Antibody Fv edits against a phage-type transcriptional regulator from Clostridioides

The binder covered a helix near the N-terminus of the target, a phage-type transcriptional regulator from Clostridioides, along with nearby loops. This surface offered tyrosines and a cysteine set among lysines.

Target sequence: MFKNNLKYYRKCKGMTQIQLARKAGITNDYISQIERGIKNPGLLMAKKISSILEQNIEEVFFIQS

Starting Fv: VH: QVQLVQSGAEVKKPGASVKVSCKASGYTFTKYFIHWVRQAPGQGLEWMGYIYPGNGFTKYNEKFKGKATMTSDTSASTAYMELSSLRSDDTAVYYCARDLRPSFALLYWGQGTTVTVSS VL: DIVMTQSPSTLSASVGDRVTITCKASQSVGYELAWYQQKPGKAPKLLISDASTLQSGVPSRFSGSGSGTEFTLTISSLQPDDFATYFCQQYHEIPYTFGQGTKLEIK

Co-folded model of the target and the binder:
Amino acid sequence: MFKNNLKYYRKCKGMTQIQLARKAGITNDYISQIERGIKNPGLLMAKKISSILEQNIEEVFFIQS
Amino acid sequence: QVQLVQSGAEVKKPGASVKVSCKASGYTFTKYFIHWVRQAPGQGLEWMGYIYPGNGFTKYNEKFKGKATMTSDTSASTAYMELSSLRSDDTAVYYCARDLRPSFALLYWGQGTTVTVSS
Amino acid sequence: DIVMTQSPSTLSASVGDRVTITCKASQSVGYELAWYQQKPGKAPKLLISDASTLQSGVPSRFSGSGSGTEFTLTISSLQPDDFATYFCQQYHEIPYTFGQGTKLEIK
């Protein structure tokens, strides 16, 4: 299980999980699983989510553990 | 070293307002939320809300909407909390705190500012 | 609001005792729970984040466990420096509520 800053940066934007999921074109459940560290997005999806949050991918996803 | 230094103690009359400052140092001020927590004499802790200085976004505990206003000045690395229409039950110690990113657990705390409201 | 209920409210113990403090949430908070120590006249100090993660500089005699609605803070062998008030806090949903506190006193 890898920790990430997805929830933190989503909260910085005042976005709900549903709002982020809609913008990213994925399910709310998938966003929840990423935030909980259960799932890791692929590189392209990670880049898309980071772009929506206006953050560098490294800042959002802590790819190194 | 991360440090949060708050303004000094205040004594106010009912109906007045007060603005507490929280000056941050030792980290990038715009990259972390600042939370405000109060503690009435002999009582527990109450979370009041937070501000993200990077964009000014705030969220308040509903209990304190209309009572508290949170702002920040990024050029001064300082967060502020203003309390309006003070009542005697607003007497408390007010803390600012920075969370532990990515967790919202509160890692660094200011020393607290005592606000006393009395006739 | 999520209500955090600590037990006991006051705990009397002796140096060397094993101490357990319980925090119950009115609904699931997952692992998003912290424990704090507070001494009179001082700001709270973070001991445990995310239910079980010991903070840097906190003695290893402190440990946290639990998830969902029930959490414990354990001090394996009580030291004189540990007499203080302890609070849990959930940060699963706003407002990020604290428990009412547990005062740990010398017996």

All structures and binding outcomes here were computed, and none was measured in an experiment. Numbering runs sequentially along each chain. Binder residues are marked heavy-chain or light-chain, and each mutant was compared with the parent sequence, the best design up to that point.

Mutant 1. On this prediction, heavy-chain Y52→E would make binding much weaker. The tyrosine, in CDR-H2, had packed against target C12, whereas the mutant could not be placed reliably on the target. A charged group probably suited this nonpolar contact poorly.

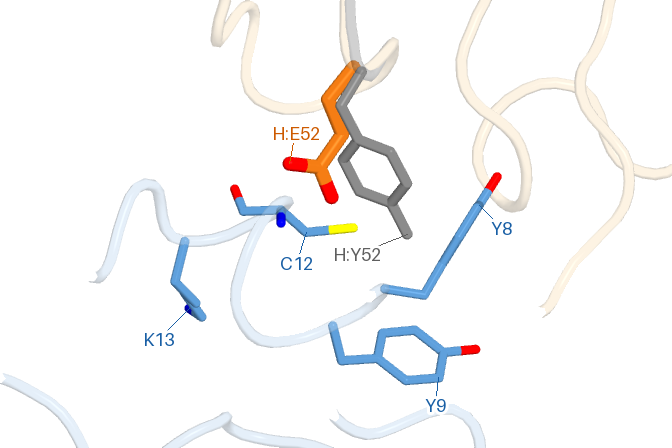
Heavy-chain Y52→E laid onto the parent pose, with the old side chain gray, the new one orange and target Y8, Y9, C12 and K13 blue. Throughout, dashed lines are the polar contacts of just the one model drawn; only those that persist from model to model count as bonds in the text.

Mutant 2. The heavy-chain P102→L mutant was expected to bind about as tightly as the parent sequence. The CDR-H3 proline had rested on target N4 and N5. Leucine met target K3 and I63 instead, and heavy-chain R101 gained packing against target Y9. The exchange appeared even, and proline stayed.

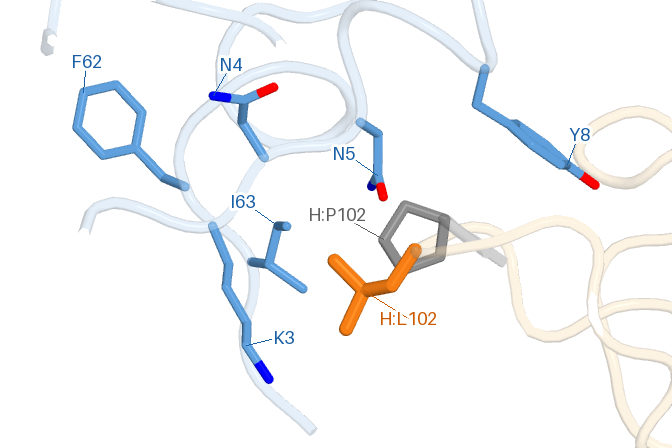
Heavy-chain P102→L with target K3, N4, N5 and I63.

Mutant 3. The call for heavy-chain Y52→F was that predicted binding went up. Phenylalanine preserved the contact with target C12 and added one with target Y9. Taken with the glutamate result, this suggested a preference for a nonpolar ring, with no need for the hydroxyl. The edit entered the parent sequence.

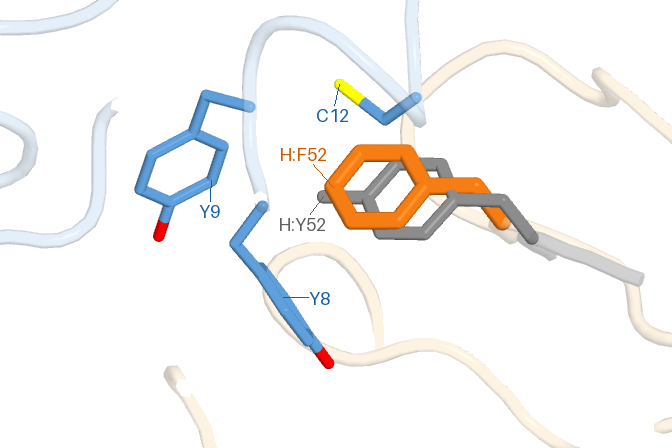
Heavy-chain Y52→F with target Y8, Y9 and C12.

Mutant 4. Versus the new parent sequence, heavy-chain P102→L was modelled to bind about equally well. Contacts with target N5 and I63 gave way to packing against target K3, and heavy-chain R101 lost its salt bridge to target E59. Leucine was again left behind.

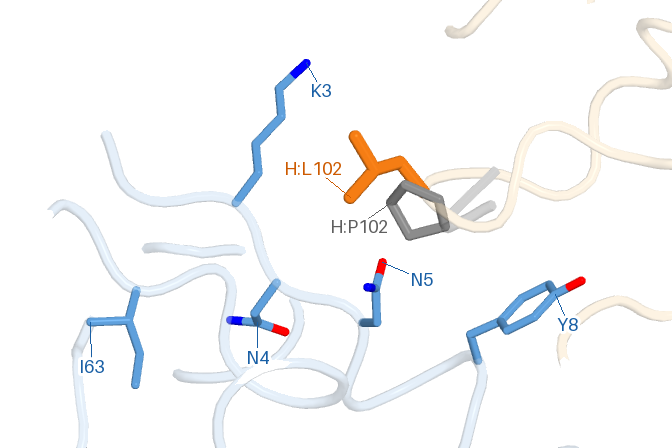
Heavy-chain P102→L with target K3, N5, Y8 and I63.

Mutant 5. Heavy-chain R101→N made the Fv a far worse binder in the prediction. This CDR-H3 arginine had lain against target N5 and Y8, hydrogen-bonded to target Y9 and paired with target E59. Asparagine still touched target Y8 and hydrogen-bonded to target N5, but seemed too short to reach the other partners.

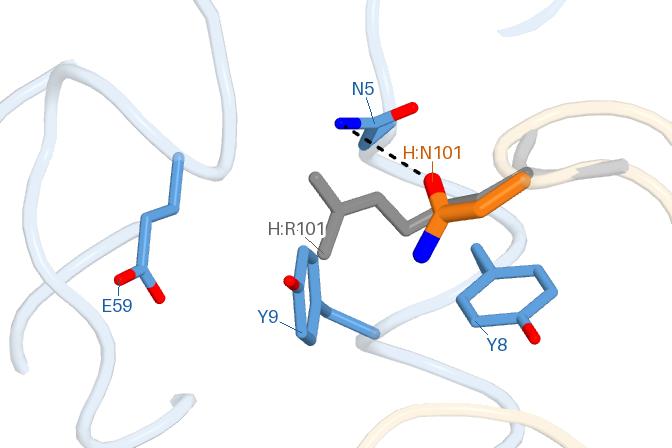
Heavy-chain R101→N with target N5, Y8, Y9 and E59.

Mutant 6. As computed, heavy-chain Y32→N would leave binding much the same. Both residues only grazed target Y8 from CDR-H1. Elsewhere, heavy-chain P102 gained packing against target Y8 and Y9, and light-chain H92 gained a backbone hydrogen bond to target K7. Heavy-chain F33 lost its backbone hydrogen bond to target Y8, and heavy-chain F57 lost contact with target C12. The edit was not retained.

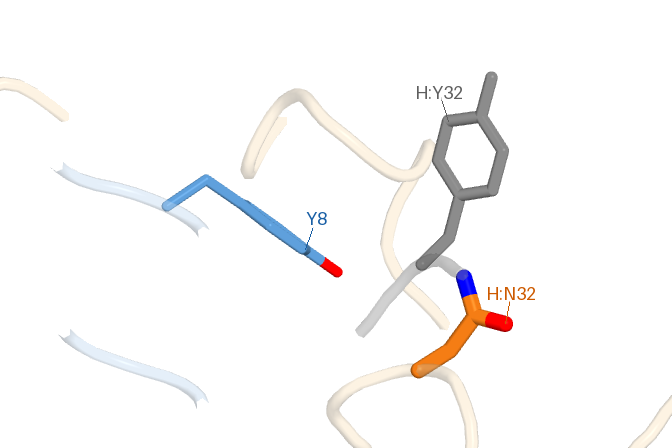
Heavy-chain Y32→N with target Y8.

Mutant 7. The light-chain E32→Y mutant was expected to hold the target about as tightly as the parent sequence did. The CDR-L1 glutamate had formed a salt bridge with target K7. Tyrosine leaned on that lysine and hydrogen-bonded to the backbone of target E35. Light-chain Y31 and heavy-chain P102 gained contacts, while heavy-chain F33, F57 and R101 lost some. These shifts apparently cancelled, and glutamate stayed.

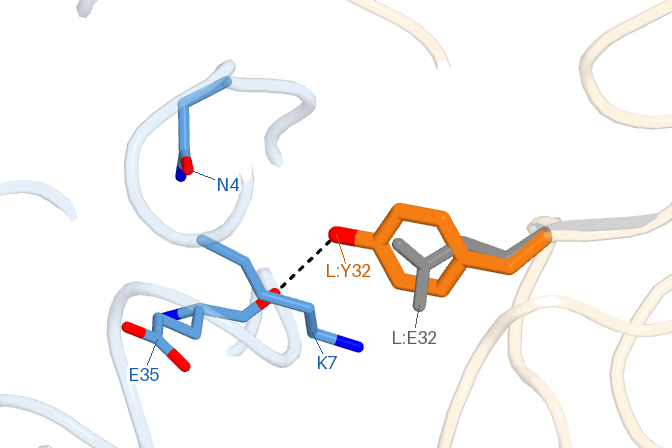
Light-chain E32→Y with target N4, K7 and E35, the old binder laid onto the new pose.

Mutant 8. For heavy-chain Y50→L, predicted binding was down. The CDR-H2 tyrosine had only brushed target K11, and leucine made no lasting contact. So small a change in contacts did not explain the loss, although the ring may have supported neighbouring binder residues.

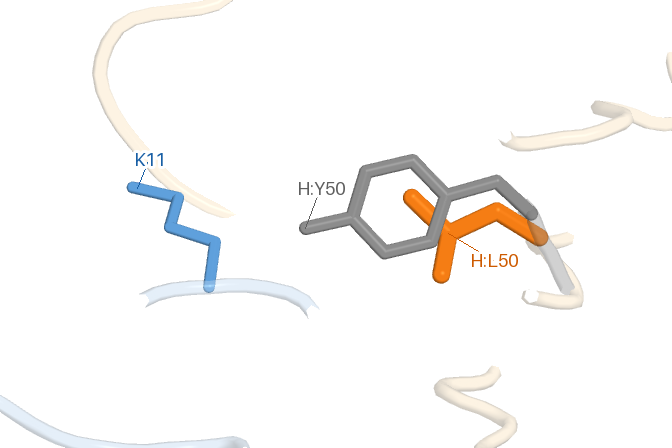
Heavy-chain Y50→L with target K11.

Mutant 9. Against the parent sequence, heavy-chain R101→M was computed to bind worse. Methionine preserved the packing against target N5 and Y8, but not the bonds to target Y9 and E59. It plausibly imitated the flexible stem of arginine without replacing its flat, charged tip.

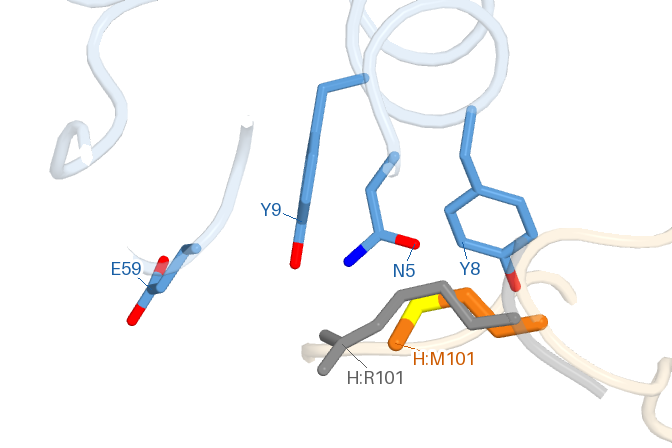
Heavy-chain R101→M with target N5, Y8, Y9 and E59.

Mutant 10. Heavy-chain R101→L made the modelled Fv bind the target far worse. Leucine also kept target N5 and Y8 while losing target Y9 and E59. The contacts did not show why it fared worse than methionine, but its shorter, branched shape may have fitted less well.

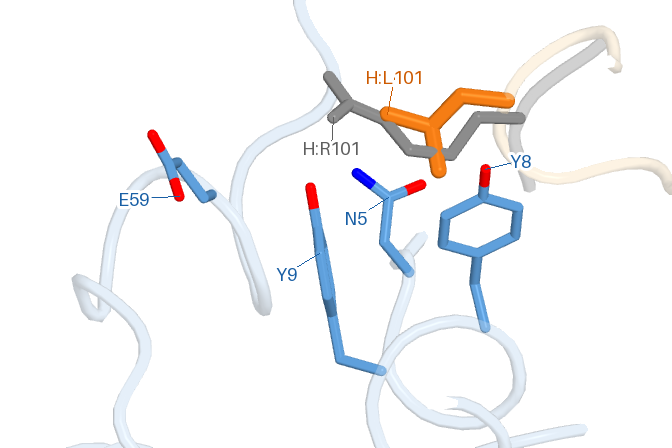
Heavy-chain R101→L with target N5, Y8, Y9 and E59.

Mutant 11. By prediction, heavy-chain D99→Y would weaken binding greatly. The CDR-H3 aspartate had both packed against and hydrogen-bonded to target Y8, and no dependable binding arrangement emerged for the mutant. A bulky ring may have crowded the space that the target tyrosine needed.

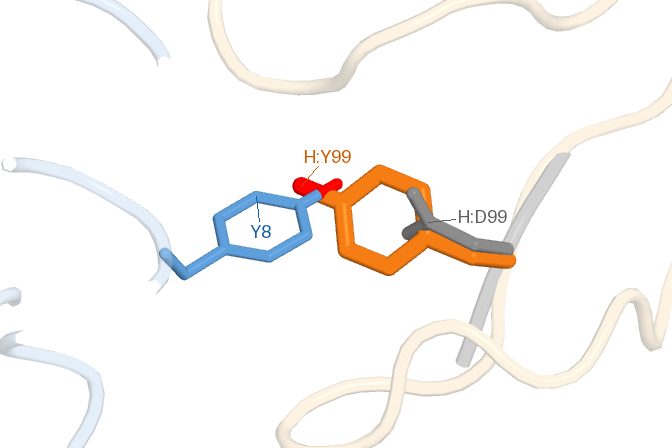
Heavy-chain D99→Y laid onto the parent pose, with target Y8.

Mutant 12. The heavy-chain R101→F mutant was expected to bind roughly as tightly as the parent sequence. Phenylalanine lacked the polar bonds of arginine but lay against target N5, Y8 and Y9. Heavy-chain F33 lost its backbone bond to target Y8, and heavy-chain F57 left target C12. Unlike asparagine, methionine and leucine, the ring reached target Y9, suggesting that a broad, flat group mattered more than charge. Arginine stayed.

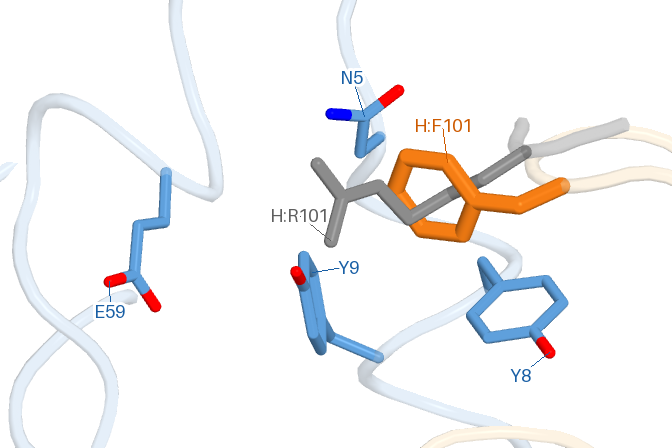
Heavy-chain R101→F with target N5, Y8, Y9 and E59.

Mutant 13. The call for heavy-chain D99→M was a steep fall in predicted binding. Methionine still touched target Y8, but the hydrogen bond was gone. New backbone bonds from heavy-chain K31 to target Y8 and light-chain Y91 to target K7 came with losses at heavy-chain F33 and F57. Both replacements of the aspartate pointed to a need for a small hydrogen-bond acceptor.

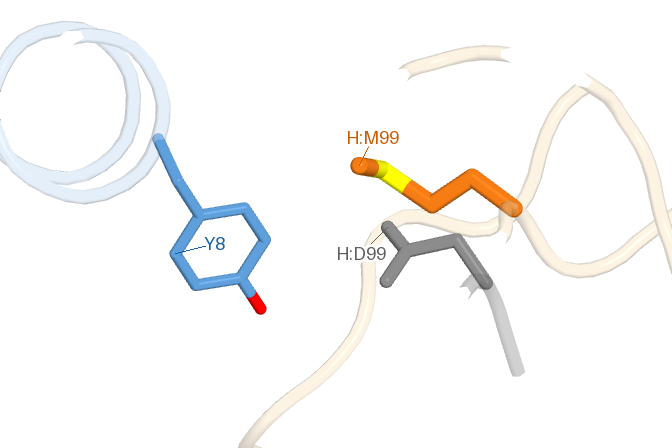
Heavy-chain D99→M with target Y8.

Mutant 14. Versus the parent sequence, heavy-chain F57→V was predicted to bind better. The CDR-H2 ring had covered target C12 and G14, whereas valine met only the glycine. Heavy-chain P102 gained packing against target Y8 and Y9, and light-chain D50 formed a salt bridge with target K3. Heavy-chain F33 lost its backbone bond to target Y8, and heavy-chain R101 its bonds to target Y9 and E59. The smaller side chain perhaps let the Fv settle differently. The edit was carried forward.

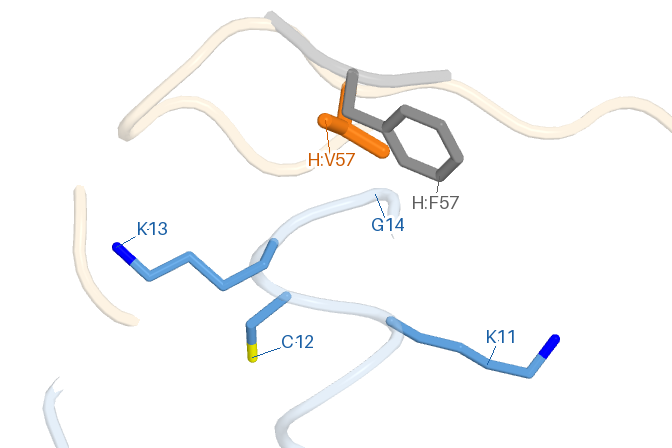
Heavy-chain F57→V with target K11, C12, K13 and G14, the old binder laid onto the new pose.

Mutant 15. Light-chain I94→E made the Fv a better binder in the prediction. The CDR-L3 isoleucine had scarcely reached target K11, whereas glutamate packed along it and formed a salt bridge. Complementary charge was the likely reason for the gain, and the edit joined the parent sequence.

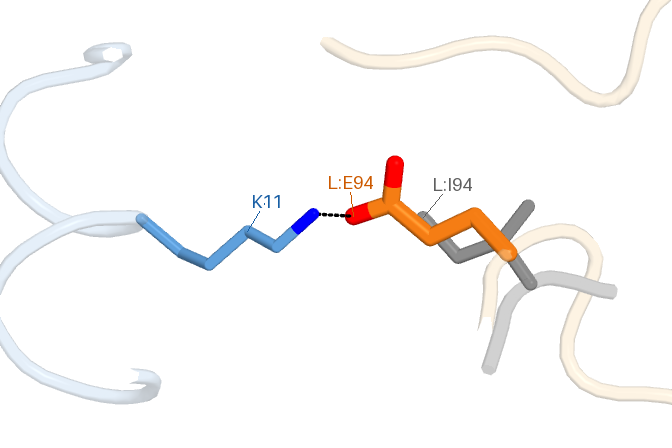
Light-chain I94→E with target K11.

Mutant 16. On this prediction, light-chain D50→A would make little difference to binding. The CDR-L2 aspartate had formed a salt bridge with target K3, and alanine found no stable partner. That ion pair may have been worth little, as is common where water competes for the charges. Aspartate stayed.

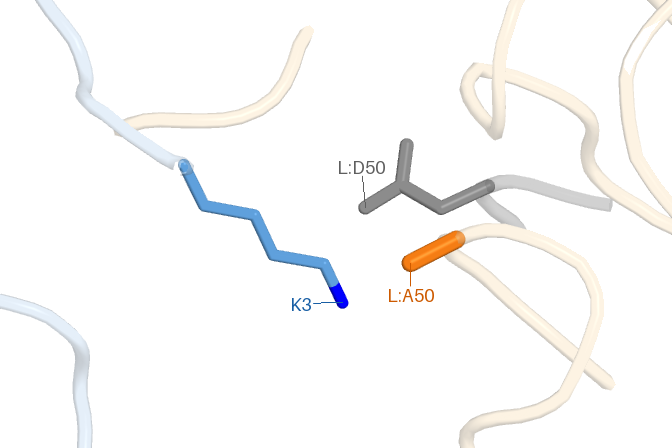
Light-chain D50→A with target K3.

The best design overall carried heavy-chain Y52→F + heavy-chain F57→V + light-chain I94→E. It was predicted to bind far better than the starting Fv, and its interface was modelled with confidence.

Final Fv: VH: QVQLVQSGAEVKKPGASVKVSCKASGYTFTKYFIHWVRQAPGQGLEWMGYIFPGNGVTKYNEKFKGKATMTSDTSASTAYMELSSLRSDDTAVYYCARDLRPSFALLYWGQGTTVTVSS VL: DIVMTQSPSTLSASVGDRVTITCKASQSVGYELAWYQQKPGKAPKLLISDASTLQSGVPSRFSGSGSGTEFTLTISSLQPDDFATYFCQQYHEEPYTFGQGTKLEIK

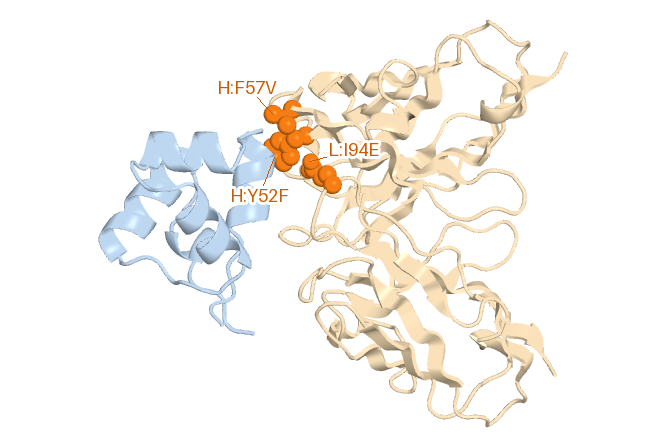
The whole final complex, with the target pale blue, the binder pale orange and the side chains that differ from the start as orange spheres.

The predictions favored an interface built around target Y8, K11 and C12. Target Y8 was best served by aspartate at heavy-chain 99 and a large side chain with a flat end, arginine or phenylalanine, at heavy-chain 101. The rings of heavy-chain F33 and F104 also lay against target Y8 and K11, although neither was varied. In CDR-H2, the preferred residues were phenylalanine at heavy-chain 52 against target C12, a compact valine at heavy-chain 57 against target G14, and tyrosine at heavy-chain 50.

Among the lysines, target K11 rewarded a glutamate at light-chain 94, whereas the salt bridges to target K3 and K7 appeared dispensable or replaceable. Heavy-chain 32 and 102 tolerated the edits tried. The predictions disfavored glutamate at heavy-chain 52, leucine at heavy-chain 50, bulkier residues at heavy-chain 99, and asparagine, leucine or methionine at heavy-chain 101.